Biochemist: The target is the eukaryotic Sm-like protein LSM5: MANNPSQLLPSELIDRCIGSKIWVIMKGDKELVGILKGFDVYVNMVLEDVTEYEITAEGRRVTKLDQILLNGNNIAILVPGGSPEDGE

The starting binder is a nanobody: QVQLQESGGGLVQAGGSLRLSCTVSGRTISDRNFGWFRQAAGKGREFVAAMVGGEGPAYHTDSVKGRFTISKDSAKNTMYLQMNSLKPEDTAVYYCAHLYGDDENNPFLVATNWGQGTQVTVSS

Structure prediction before any mutation:
């Protein structure tokens, strides 16, 4: 039971990011940055205007995607508002 | 509440090494999910490395792969970032972050608590 007013549930923190950029660090050396359009109770997420960063043996690949449905089981870390958008 | 404090930053010459520490208080490191991020002046945050799960692999961004190593010492309730072969481009404020969640029931962790940062300056 999460009845601690000083500690939010992870889903409550993410709900605050709907409509905003979120930075997703995935299992298996992939990262995504996109606009969170929504998520469901099964932790599936819809992201738009997505930039995917993939680390391969040949180096890092950057791929642009319009919209994806992201299965929550592949997500390791969510960073609200965060982005690797350092202008590089 | 979980409190994070980075230390070990400073001025170092290019090619040198530093080890950053992230000391956790208010709770044991048995929460065990932490990451390192950095922010250079005038830039957005950059992911550096993370240790996810109790025995989980370390993940590193491309620009530090092979040069930086994340580790932890449960006896000292401290996470470390060993930085070798430092370059001026590594100059930034380095933050550790607690990755909050319930590993048993949730498929993801959320970066929720940040330290105050430690400055690393690499001179050429």
């Amino acid at each position: 039971m999460a009845n601690n007013p000083s500690q939010l549930l992870p889903s409550e923190l993410i709900d605050r990011c709907i409509g905003s950029k979120i930075w997703v660090i995935m299992k298996g050396d992939k990262e995504l940055v996109g606009i969170l359009k929504g998520f469901d109770v099964y932790v599936n997420m819809v992201l738009e205007d997505v930039t995917e960063y993939e680390i391969t043996a040949e180096g890092r690949r950057v791929t642009k995607l319009d919209q994806i449905l992201l299965n929550g089981n592949n997500i390791a870390i969510l960073v609200p508002g965060g982005s690797p958008e350092d202008g590089e | 509440q979980v409190q994070l404090q980075e230390s070990g930053g400073g001025l170092v010459q290019a090619g040198g090494s530093l080890r950053l520490s992230c000391t956790v208080s208010g709770r044991t490191i048995s929460d065990r999910n932490f990451g390192w991020f950095r922010q250079a002046a005038g830039k957005g945050r950059e992911f550096v490395a993370a240790m996810v799960g109790g025995e989980g692999p370390a993940y590193h961004t491309d620009s530090v792969k092979g040069r930086f190593t994340i580790s932890k010492d449960s006896a000292k309730n401290t996470m470390y970032l060993q930085m070798n072969s430092l370059k001026p481009e590594d100059t930034a404020v380095y933050y550790c972050a607690h990755l909050y969640g319930d590993d048993e029931n949730n498929p993801f962790l959320v970066a929720t608590n940040w330290g105050q940062g430690t400055q690393v300056t690499v001179s050429s």

Where do they meet?

Structural biologist: All structures and outcomes here come from computational prediction and may not reflect real binding. Numbering is sequential along each chain, with no antibody scheme. The site includes the target's helical P10, L13 and I14, and strand residues W23, I25, V43 and I75 through P80. The binder's CDR3 lies across it, pairing backbones with A76 and L78, while framework F37 and F47 cover the target's I25. The starting design is our first reference.

Biochemist: Would L99T in the binder be preferred over that reference?

Structural biologist: No, the reference is predicted to bind better. L99 rests against the target's I77, whereas the variant has no reliable pose. Threonine is shorter and more polar, probably a poor partner for isoleucine.

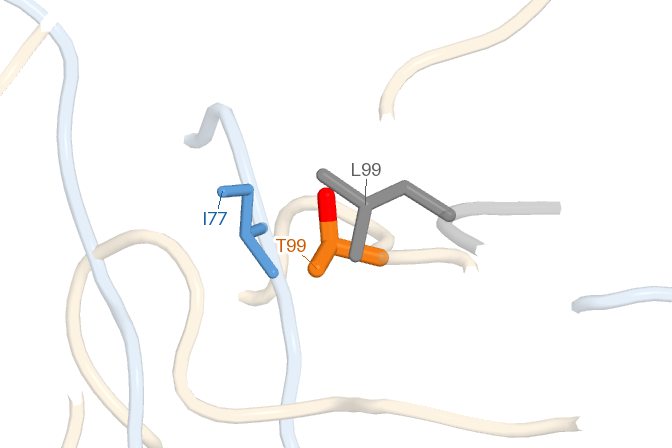
L99T overlaid on the earlier pose beside I77, with the old side chain gray, the new one orange and target residues blue. In every panel, a dashed line is a polar contact in that particular model; the text goes by what most predictions agree on, which may be fewer bonds.

Biochemist: Does Y100L weaken the interaction?

Structural biologist: No, the modelled interaction tightens. Tyrosine touches the target's P10; leucine touches both L9 and P10, and the binder's D102 now meets P10 too. An aliphatic side chain plausibly suits this nonpolar patch. This becomes the reference.

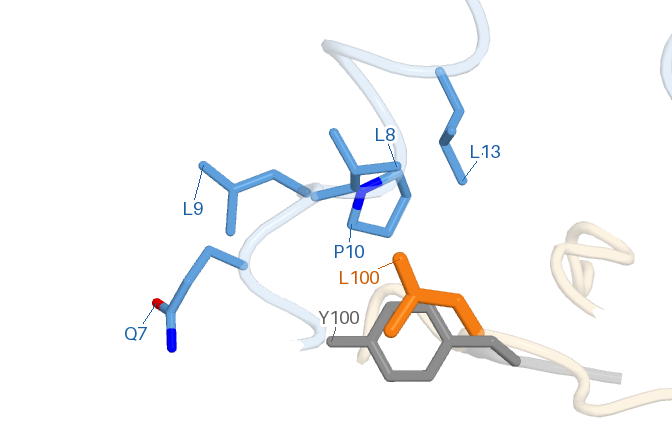
Y100L with target residues L8, L9, P10 and L13.

Biochemist: Rank P107L with V110L against the reference: which binds more strongly?

Structural biologist: The reference, in the prediction. P107 grazes the target's G72 and I75, and V110 sits against L13, L78 and P80. The double variant cannot be placed confidently, and the two substitutions' effects are inseparable here.

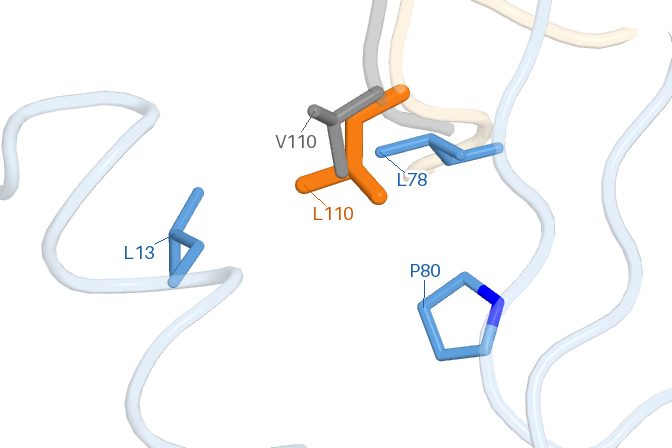
V110L with target residues L13, L78 and P80.

Biochemist: Should D102Q be avoided?

Structural biologist: Yes, predicted binding drops. Both side chains touch the target's P10, so that contact doesn't explain it. Elsewhere, a backbone hydrogen bond between the binder's G44 and the target's P84 disappears, though the connection is unclear.

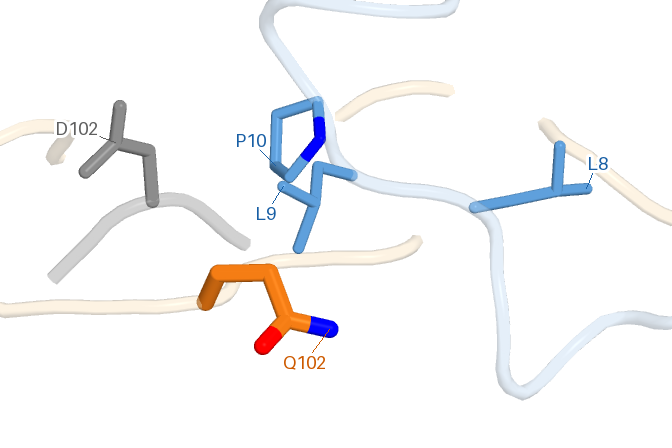
D102Q with target residues L8, L9 and P10.

Biochemist: Would L100Y with D102S be preferred?

Structural biologist: No, the reference is expected to bind better. Its L100 covers the target's L9 and P10, and D102 adjoins P10; the variant's pose is uncertain. Reversing the earlier leucine gain could contribute, as could losing aspartate.

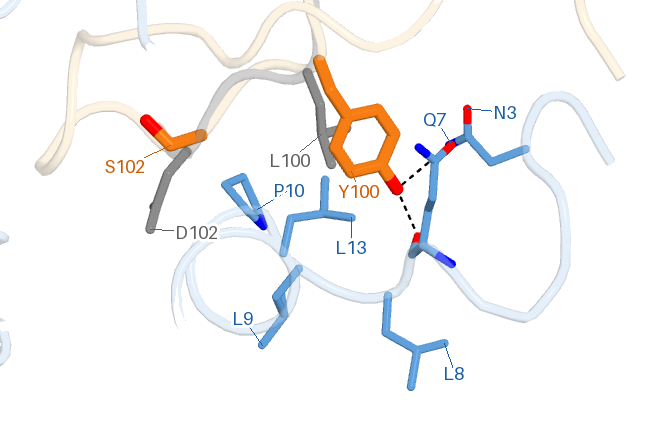
L100Y and D102S with target residues including L8, L9, P10 and L13.

Biochemist: Does F108M weaken the interaction?

Structural biologist: Yes, greatly, according to the prediction. F108 nestles among the target's I14, V43, I75, A76 and L78, while methionine yields no trustworthy pose. A flexible chain presumably fills this hydrophobic pocket less well than a flat, rigid ring.

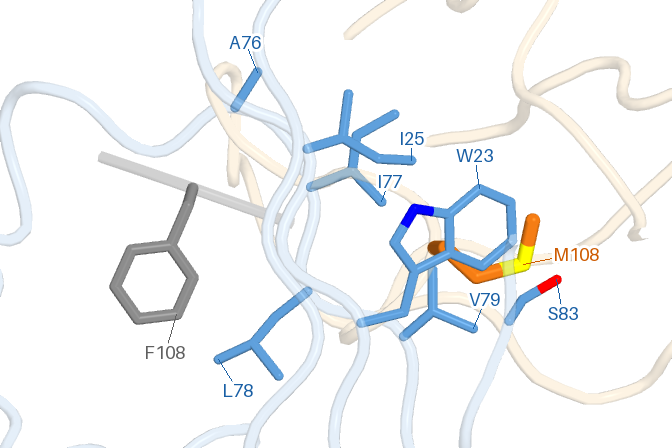
F108M overlaid on the earlier pose, with target residues including A76, I77 and L78.

Biochemist: How does L109G rank against the reference?

Structural biologist: The reference is predicted to bind far more strongly. L109 makes backbone hydrogen bonds to the target's A76 and L78, and the variant finds no convincing placement. Glycine can form those bonds, but its flexibility may make an extended strand costlier to hold.

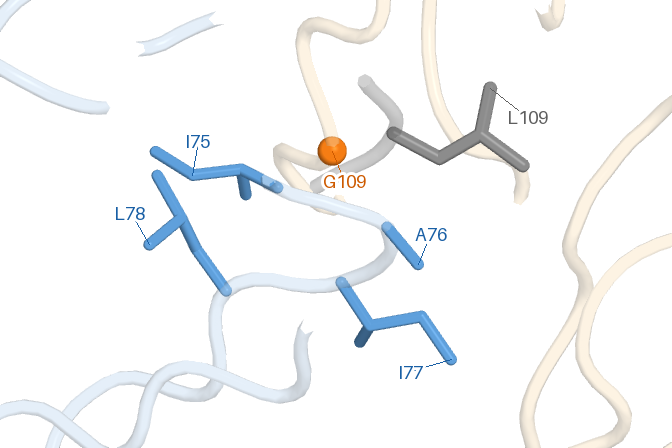
L109G with target residues I75 through L78.

Biochemist: Should V110I be avoided?

Structural biologist: No, it boosts predicted binding. Isoleucine keeps valine's contacts with the target's L13, L78 and P80 and also reaches P10 and I14, so the extra carbon seems to fill nonpolar space. The binder's F108 gains G72, while its G44, D102 and T112 lose contacts. This is the new reference.

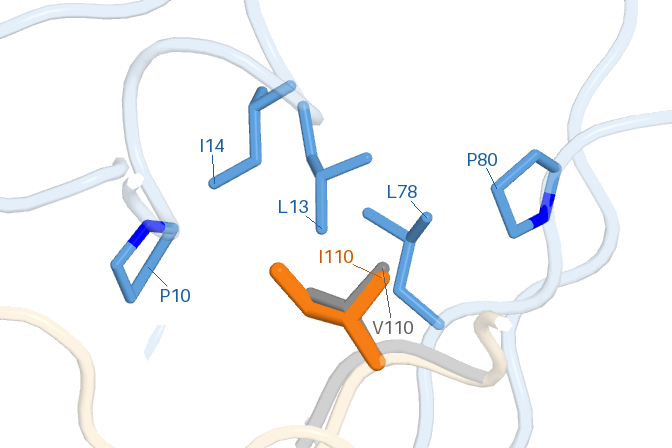
V110I with target residues P10, L13, I14, L78 and P80.

Biochemist: Would L100Y with N106P be preferred?

Structural biologist: Yes, it is predicted to bind better, and both substitutions carry forward. Tyrosine retains the contacts L100 now has with the target's P10 and L13, adding a hydrogen bond to the L8 backbone. N106 touches P10; proline also reaches V43 and may stiffen the loop. Neighbouring P107 gains the target's N73. Neither substitution can take sole credit, especially since leucine beat tyrosine earlier.

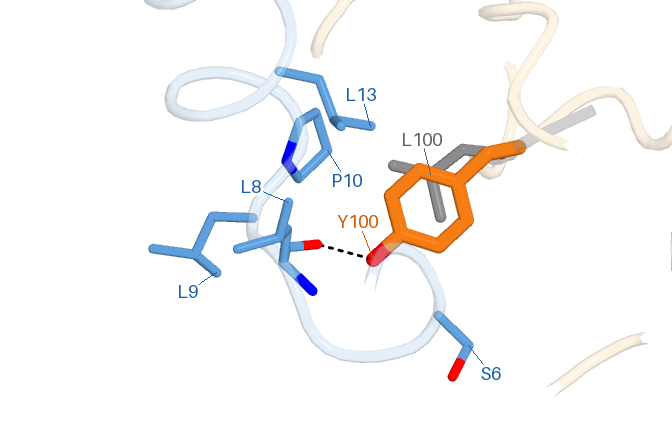
L100Y with target residues including L8, P10 and L13.

Biochemist: Does Y100H with P107Y weaken the interaction?

Structural biologist: Yes, the computed interaction is much weaker. Histidine preserves the contacts with the target's L8, P10 and L13. P107 lies against G72 and N73, whereas Y107 only brushes K27, I75 and A76. The binder's P106 also loses P10 and V43, and F47 loses W23. That suggests a disturbed loop around 107, without clearing histidine.

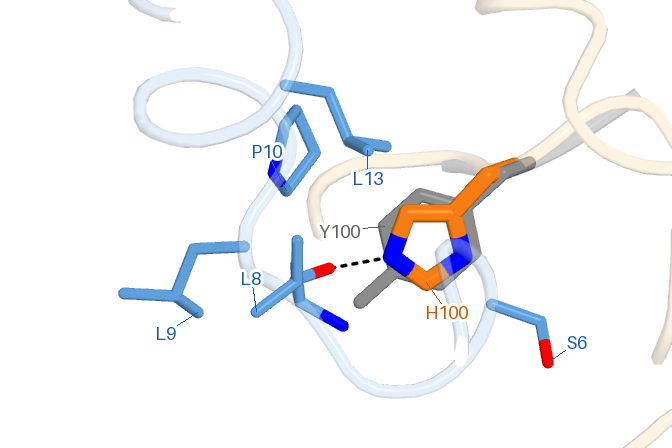
Y100H with target residues including L8, P10 and L13.

Biochemist: Which binds more strongly, L99V or the reference?

Structural biologist: The reference, by a wide predicted margin. Leucine contacts the target's I77, but valine gives no dependable pose. Since valine is nonpolar, polarity alone cannot explain the results here. Both it and threonine are shorter and beta-branched, so reach or shape probably matters.

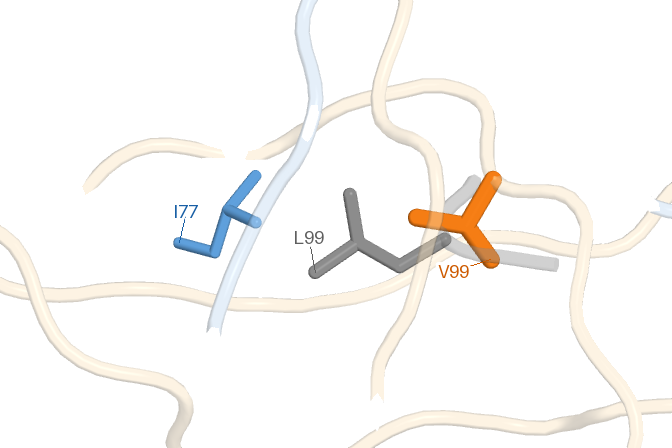
L99V with target residue I77.

Biochemist: Should P106K be avoided?

Structural biologist: Yes, predicted binding falls sharply. Proline rests on the target's P10 and V43; lysine makes no persistent contact, and P107 loses N73. A flexible, charged residue likely sacrifices both nonpolar contact and loop restraint.

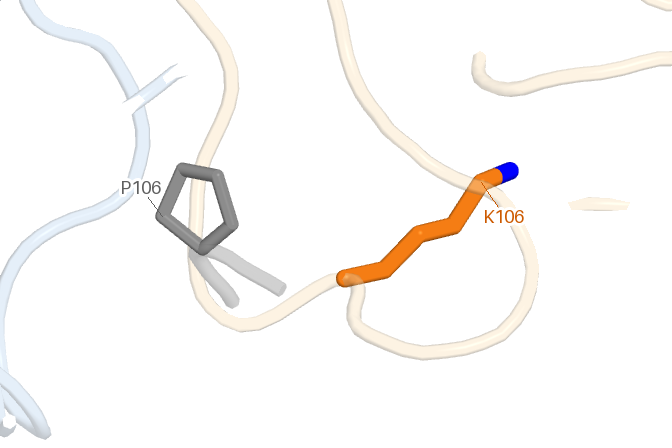
P106K, with the old binder overlaid on the new pose and no target residue close enough to draw.

Biochemist: Would F108Y with I110V be preferred?

Structural biologist: No, the prediction favors the reference. Tyrosine keeps the target's I14, V43 and L78 and gains P10, but loses G72, I75 and A76. Valine gives up P10 and L78. The binder's P106 trades P10 for Y42, and P107 loses N73. The hydroxyl may suit the pocket poorly, but valine already fared worse than isoleucine, so this step cannot isolate tyrosine's effect.

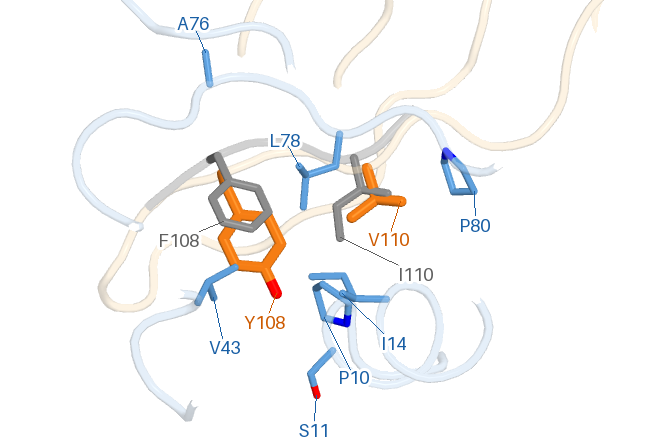
F108Y and I110V with target residues including P10, I14, V43, L78 and P80.

Biochemist: Does L109G weaken the interaction in the current reference?

Structural biologist: Yes, the modelled interaction weakens. The backbone bonds to the target's A76 and L78 survive, but the binder's P106 loses P10 and V43, and P107 loses N73. Leucine may therefore help organize the neighbouring loop.

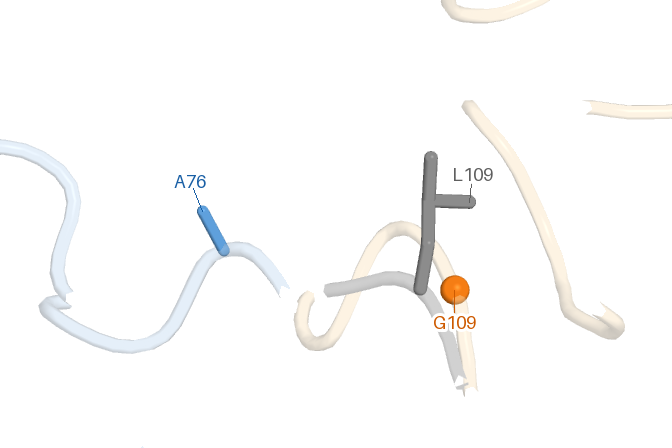
L109G with target residue A76.

Biochemist: Where does A111V rank?

Structural biologist: The two look equivalent in predicted binding, so the reference stays. Either residue bonds through its backbone to the target's L78 and touches V79. The binder's F47 loses W23 and I110 loses P10, with no evident net cost. Extra bulk seems tolerated but unrewarded.

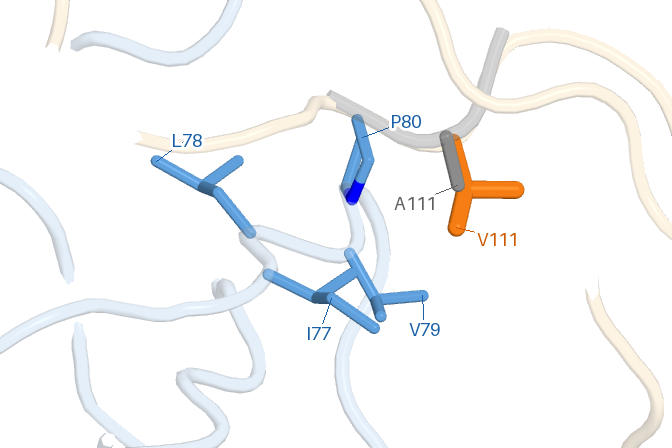
A111V with target residues I77 through P80.

Biochemist: Should F108V be avoided?

Structural biologist: Yes, binding is expected to drop. Valine still touches the target's V43, I75 and L78, but misses I14, G72 and A76, apparently underfilling the pocket. The binder's P106 also loses P10, and P107 loses N73.

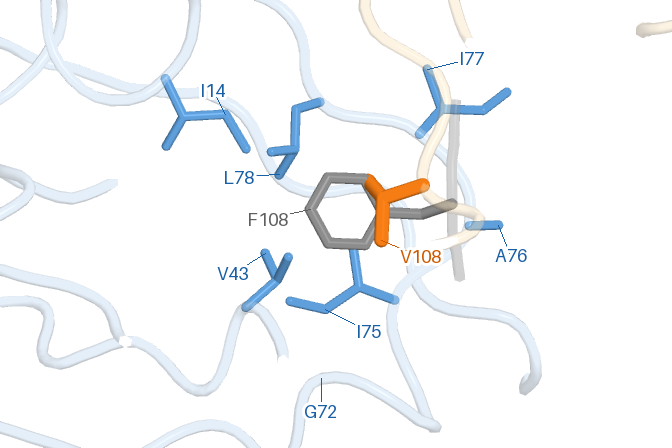
F108V with target residues including I14, V43, G72, I75, A76 and L78.

Biochemist: Would I110L be preferred?

Structural biologist: No, the reference is predicted to bind far better. Leucine keeps the target's L13, I14 and L78 but loses P10 and P80. These side chains are isomers, so shape is the likely cause: isoleucine, like valine, branches next to the backbone, which also favors strands. That fits the earlier loss with P107L and V110L.

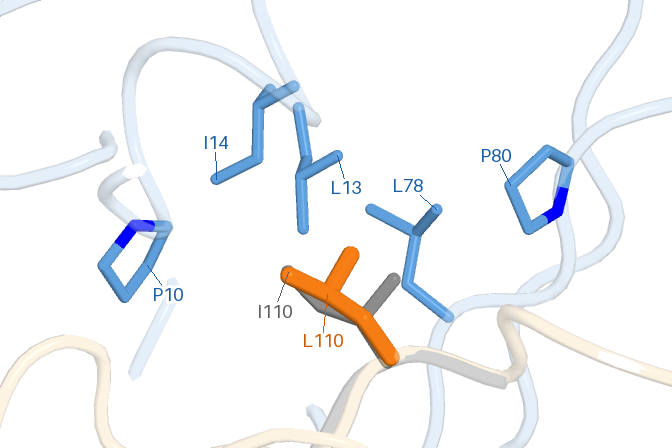
I110L with target residues P10, L13, I14, L78 and P80.

Biochemist: Which design comes out best overall?

Structural biologist: The one carrying N106P and V110I, with position 100 back at tyrosine: QVQLQESGGGLVQAGGSLRLSCTVSGRTISDRNFGWFRQAAGKGREFVAAMVGGEGPAYHTDSVKGRFTISKDSAKNTMYLQMNSLKPEDTAVYYCAHLYGDDENPPFLIATNWGQGTQVTVSS

It is predicted to bind far better than the start, with moderate confidence in the modelled interface.

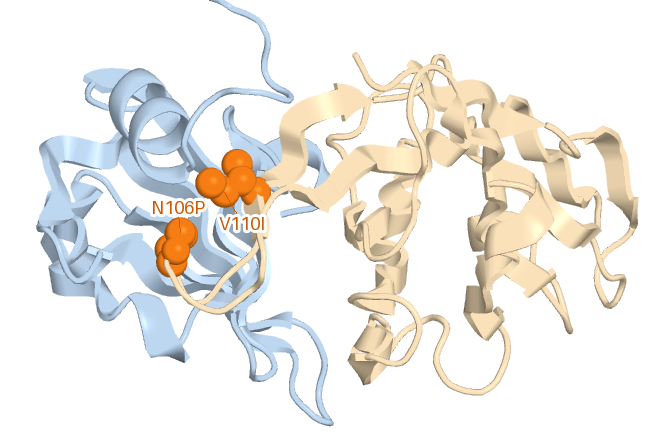
The final complex, with the target pale blue, the binder pale orange and side chains differing from the start as orange spheres.

Biochemist: What does this target want from a binder?

Structural biologist: The predictions favor a well-organized CDR3 strand with closely fitting hydrophobic side chains. The binder's L109 and A111 pair with the target's backbone at A76 and L78. Between and beside them, I110 spans P10, L13, I14, L78 and P80, while F108 supplies a nonpolar ring near I14, V43 and I75. L99 provides the reach to I77. Prolines suit 106 and 107, against the target's V43 and G72 respectively, and position 100 takes leucine or tyrosine near P10, depending on context. Framework F37, F47 and W114 cover the target's W23, I25 and V79, though no step tests them.

The predictions disfavor short, beta-branched residues at binder position 99, glutamine at 102, lysine at 106, methionine or valine at 108, glycine at 109 and leucine at 110. Replacing P107 also looks risky, although that evidence comes only from paired substitutions.